Client: Which surface of the target does this antibody Fv cover?

Consultant: The target is a DUF2147 domain-containing protein from Bacteroidota. The heavy chain (HC) covers a stretch of strands bearing tyrosines and arginines, while the light chain (LC) reaches neighboring loops and a helical tryptophan. Every structure and outcome here is computed, and none is measured.

Client: These are the sequences, numbered sequentially along each chain.

Target: MKYILLIALTFLFATQTRSHAKTLHTGSHVFTIQWISFNKASPGSVSIKSLGEDEYSIEGGQTDPATKEYVTIKGTFLDKGYTLKFNGRILSKINTINGGRPCERTGLSIFKATGTRKYWRLQQMLNCDGETTDYIDIFF

Starting design: VH: QVQLVQSGAELKKPGASVKLSCKASGYDFEDDRISWVKQATGQGLEWIGEIHTGEGKTYYNEKFKGRATLTADKSTSTAYMELRSLRSEDSAVYFCARWDPDDNKEIWGTGTTVTVSS VL: DIQMTQSPSSLSASVGDRVTITCKASDHIRKGLAWYQQKPGQAPRLLISGAGNLQTGVPSRFSGSGTGKDYTLTISSLQPEDFATYYCQQRYINKHTFGGGTKVEIK

HC Lys57, in CDR-H2, has no steady target contact. Does p.Lys57Gly raise, lower or preserve binding?

Consultant: It lowers predicted binding, and no reliable pose emerges. Contacts don't explain this, though glycine may loosen the loop.

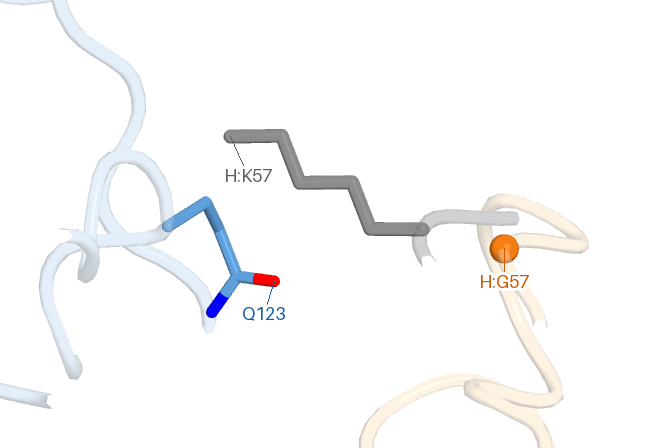
HC p.Lys57Gly near target Gln123, with the old side chain gray, the new one orange and target residues blue. Each close-up shows one of several predicted models, with close polar atoms joined by dashes; only those that persist from model to model count as bonds in the text.

Client: HC Asp31, in CDR-H1, rests against target Thr114. Briefly, p.Asp31Thr and binding?

Consultant: No clear predicted effect, so the starting design stays. Threonine touches target Lys112, Thr114 and Gln123, and HC Asp28 pairs with Lys112. However, HC Asp102 loses its hydrogen bond to target Tyr119, so gains and losses may cancel.

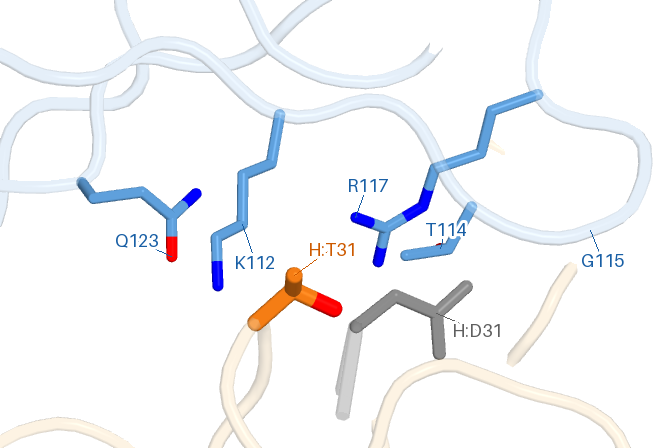
HC p.Asp31Thr with target Lys112, Thr114, Arg117 and Gln123.

Client: LC Arg30, in CDR-L1, lies against target Trp35, hydrogen-bonds to its backbone and to Thr96, and forms a salt bridge with Glu69. Does p.Arg30Trp reduce binding?

Consultant: Yes, sharply in the prediction, leaving no dependable pose. Tryptophan offers bulk, but probably cannot replace arginine's charge and multiple hydrogen-bond donors.

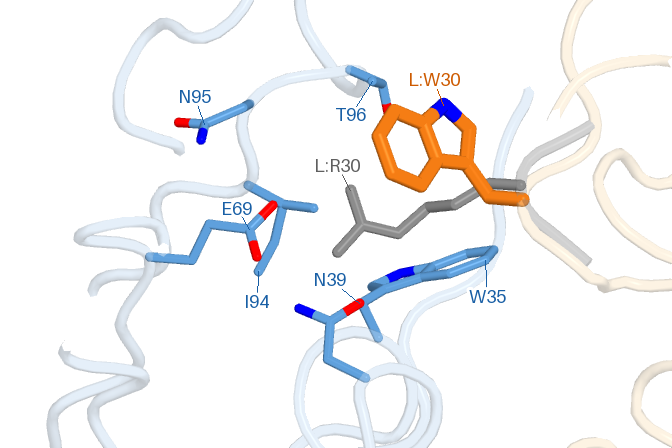
LC p.Arg30Trp laid onto the earlier pose, with target Trp35, Glu69 and Thr96.

Client: LC Lys95, in CDR-L3, makes no lasting target contact. Is the p.Lys95Arg variant a stronger or weaker binder?

Consultant: A stronger one, as modelled, and it becomes the best design so far. Arginine makes no lasting contact either, so the interface offers no direct explanation.

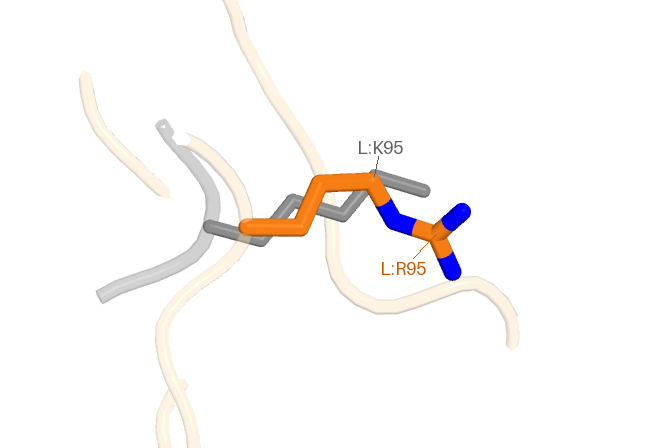
LC p.Lys95Arg, with no target residue close enough to draw.

Client: HC Asp28, in CDR-H1, has no steady partner on the target. Does p.Asp28Thr bind more tightly or loosely than the best design so far?

Consultant: More loosely, by prediction. Threonine finds no partner, while LC Arg30 loses its hydrogen bond to target Thr96 and LC Asn94 its packing on target Glu131. The link to those distant losses is unclear.

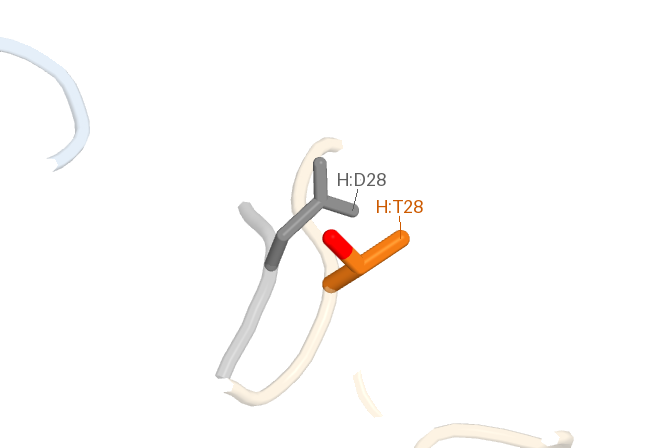
HC p.Asp28Thr, with no target residue within drawing range.

Client: LC Asn94, in CDR-L3, hydrogen-bonds to target Thr133 and the Glu131 backbone, and nestles against Glu131 and Thr132. Does p.Asn94Glu raise, lower or preserve binding?

Consultant: It greatly lowers predicted binding, and the pose becomes uncertain. Glutamate is longer, lacks the amide's donor group and brings negative charge toward target Glu131, any of which could disrupt this close fit.

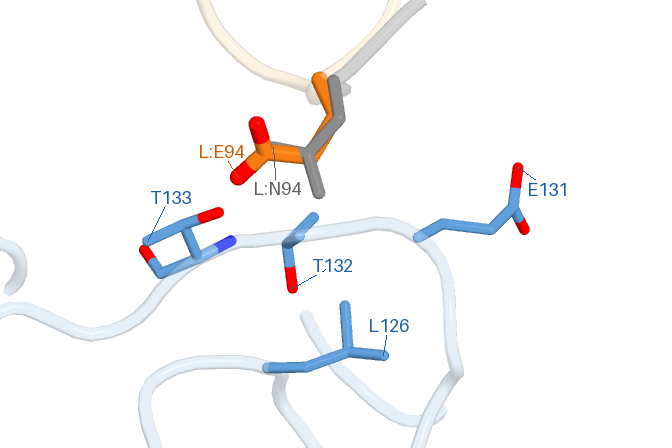
LC p.Asn94Glu laid onto the earlier pose, with target Glu131, Thr132 and Thr133.

Client: HC Arg33, in CDR-H1, lies against target Tyr135 and hydrogen-bonds to it. What does p.Arg33Asn do to binding?

Consultant: It severely impairs computed binding, with no trustworthy pose. Asparagine can form hydrogen bonds, but is probably too short to engage the tyrosine as arginine does.

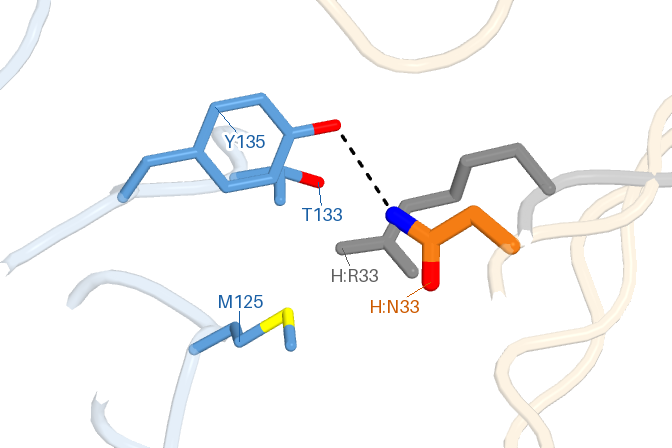
HC p.Arg33Asn with target Met125, Thr133 and Tyr135.

Client: HC Pro101, in CDR-H3, also sits against target Tyr135. Does p.Pro101Thr reduce binding?

Consultant: Yes, the prediction is weaker. Threonine leaves Tyr135 and only grazes target Arg121. HC Asp31 and Asp32 gain salt bridges, but hydrogen bonds to target Gln123 and Thr96 disappear. Proline's compact ring may both fit the tyrosine and shape the loop.

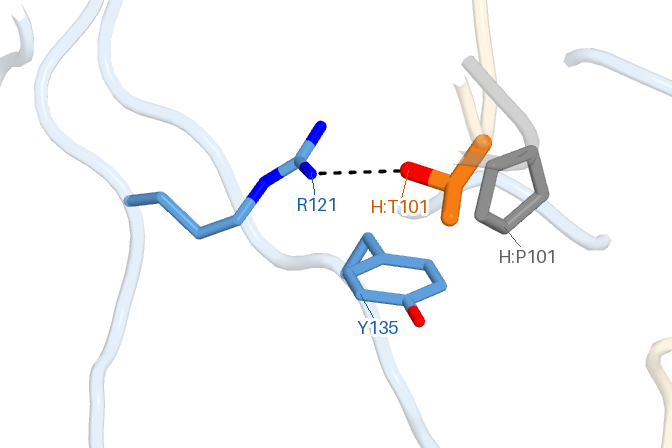
HC p.Pro101Thr with target Arg121 and Tyr135.

Client: LC Tyr92, in CDR-L3, packs against target Trp35 and Ile97 and hydrogen-bonds to Thr96. Is the p.Tyr92Asp variant stronger or weaker?

Consultant: Far weaker, as modelled, and it has no convincing pose. A small, charged side chain probably suits those hydrophobic neighbors poorly.

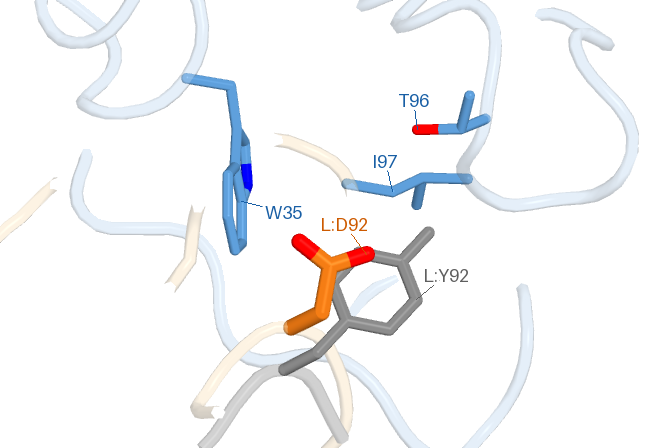
LC p.Tyr92Asp with target Trp35, Thr96 and Ile97.

Client: Starting from that same LC tyrosine and its contacts, does p.Tyr92Phe bind more tightly or loosely?

Consultant: More tightly, by prediction, so it joins LC p.Lys95Arg in the best design so far. Phenylalanine keeps target Trp35 and Ile97 and touches Thr132, while giving up the hydrogen bonds to Thr96. LC Arg30 gains one to the target Asn95 backbone, and HC Asp31 trades a bond to target Gln123 for one to Arg117. Together, the two swaps here suggest that the ring matters and the hydroxyl is dispensable.

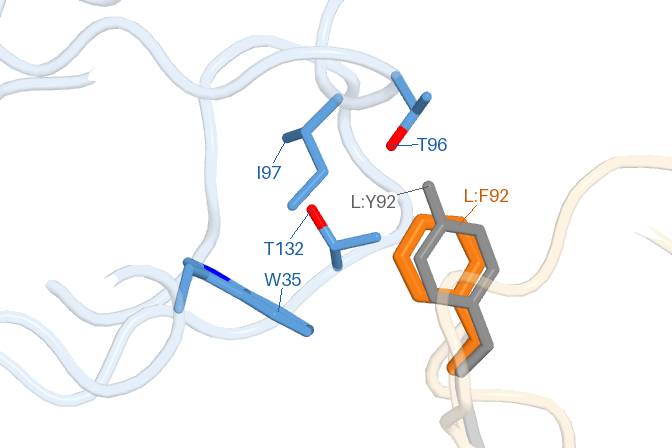
LC p.Tyr92Phe with target Trp35, Thr96, Ile97 and Thr132.

Client: LC Gly32, in CDR-L1, makes no consistent target contact. Does p.Gly32Gln raise, lower or preserve binding?

Consultant: It raises predicted binding and is carried forward. Glutamine lies against target Trp35 and Phe38, apparently filling space that glycine leaves beside these helical aromatics. That seems to outweigh the loss of HC Arg33's packing on target Tyr135.

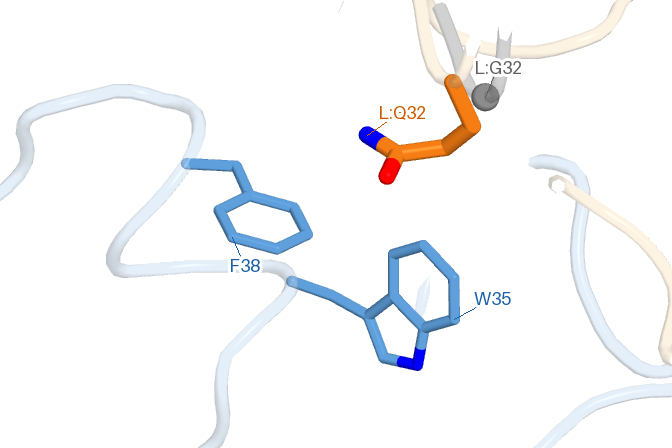
LC p.Gly32Gln with target Trp35 and Phe38.

Client: HC Asp102, in CDR-H3, forms salt bridges with target Arg117 and Arg121, packs against and hydrogen-bonds to Tyr119, and sits near the like-charged Asp137. Briefly, p.Asp102Gly and binding?

Consultant: It badly impairs modelled binding. Glycine merely brushes target Tyr119 and Arg121. The carboxylate's salt bridges and hydrogen bond probably count for much more than any repulsion from Asp137.

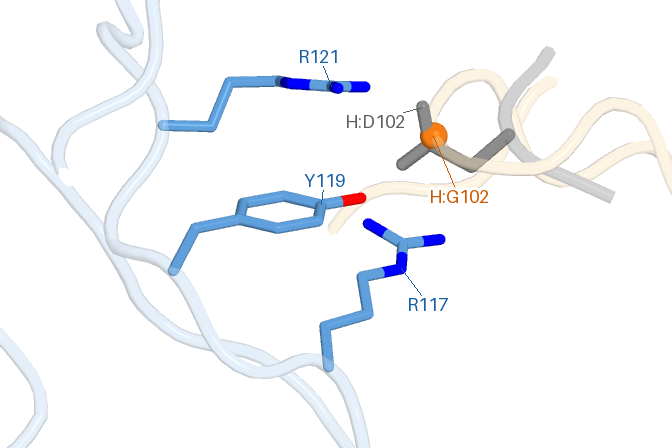
HC p.Asp102Gly with target Arg117, Tyr119 and Arg121.

Client: HC Asn104, also in CDR-H3, has no stable target contact. Does p.Asn104Gln reduce binding?

Consultant: No, predicted binding holds about level, and the swap is not kept. The longer amide also finds no partner, which may be why little changes.

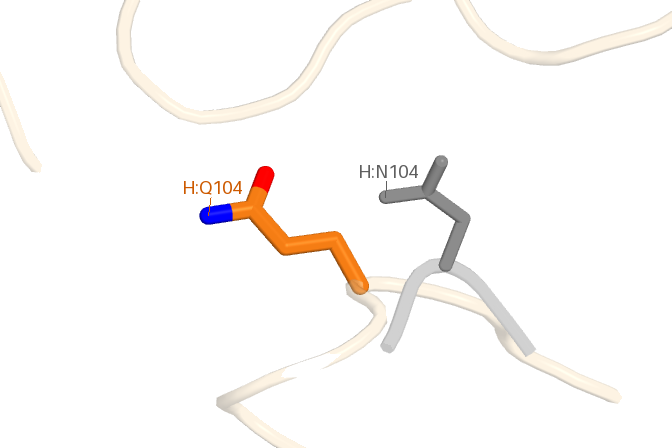
HC p.Asn104Gln, with no target residue near enough to show.

Client: HC Pro101 still rests on target Tyr135. Is the p.Pro101Trp variant stronger or weaker than the best design so far?

Consultant: Weaker, in the prediction, although tryptophan keeps target Tyr135 and reaches Phe38. Since threonine also falls short, proline's hold on the loop shape may matter more than added contact.

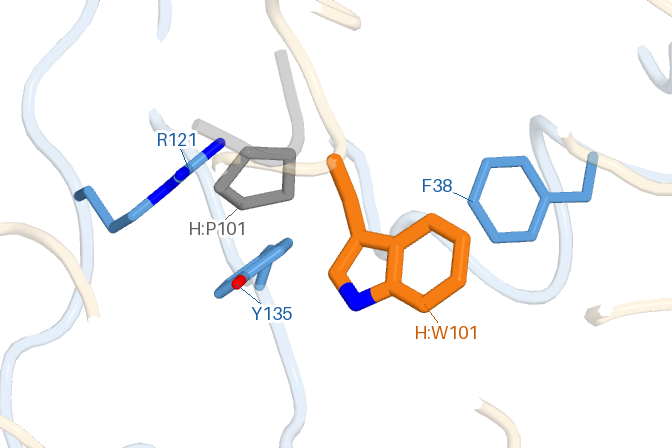
HC p.Pro101Trp with target Phe38, Arg121 and Tyr135.

Client: Which design is best overall?

Consultant: The one with LC p.Gly32Gln + p.Tyr92Phe + p.Lys95Arg and an unchanged HC. It is predicted to bind far better than the start, with a confidently modelled interface.

Final design: VH: QVQLVQSGAELKKPGASVKLSCKASGYDFEDDRISWVKQATGQGLEWIGEIHTGEGKTYYNEKFKGRATLTADKSTSTAYMELRSLRSEDSAVYFCARWDPDDNKEIWGTGTTVTVSS VL: DIQMTQSPSSLSASVGDRVTITCKASDHIRKQLAWYQQKPGQAPRLLISGAGNLQTGVPSRFSGSGTGKDYTLTISSLQPEDFATYYCQQRFINRHTFGGGTKVEIK

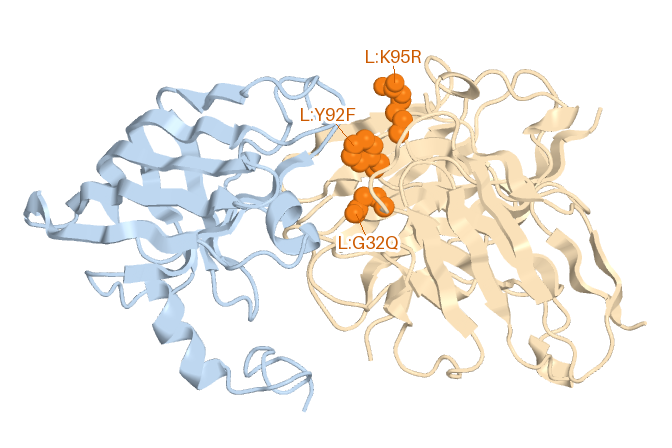
The final complex, with the target pale blue, the binder pale orange and the changed side chains as orange spheres.

Client: What does this target want from a binder?

Consultant: On the HC, the predictions favor a carboxylate at 102 facing target Arg117 and Arg121, with arginine at 33 and proline at 101 beside target Tyr135. On the LC, they favor arginine at 30 for target Glu69, Trp35 and Thr96, and a short, neutral amide at 94 along target Glu131 to Thr133. Around target Trp35, they prefer a hydrophobic ring at LC 92 and glutamine over glycine at LC 32.

They argue against acids at LC 92 or 94, tryptophan at LC 30, shortening HC Arg33 or Asp102, and replacing HC Pro101. Positions without steady contacts deserve care too: the predictions favor LC Arg95 and keeping HC Asp28 and Lys57, for reasons the contacts do not reveal.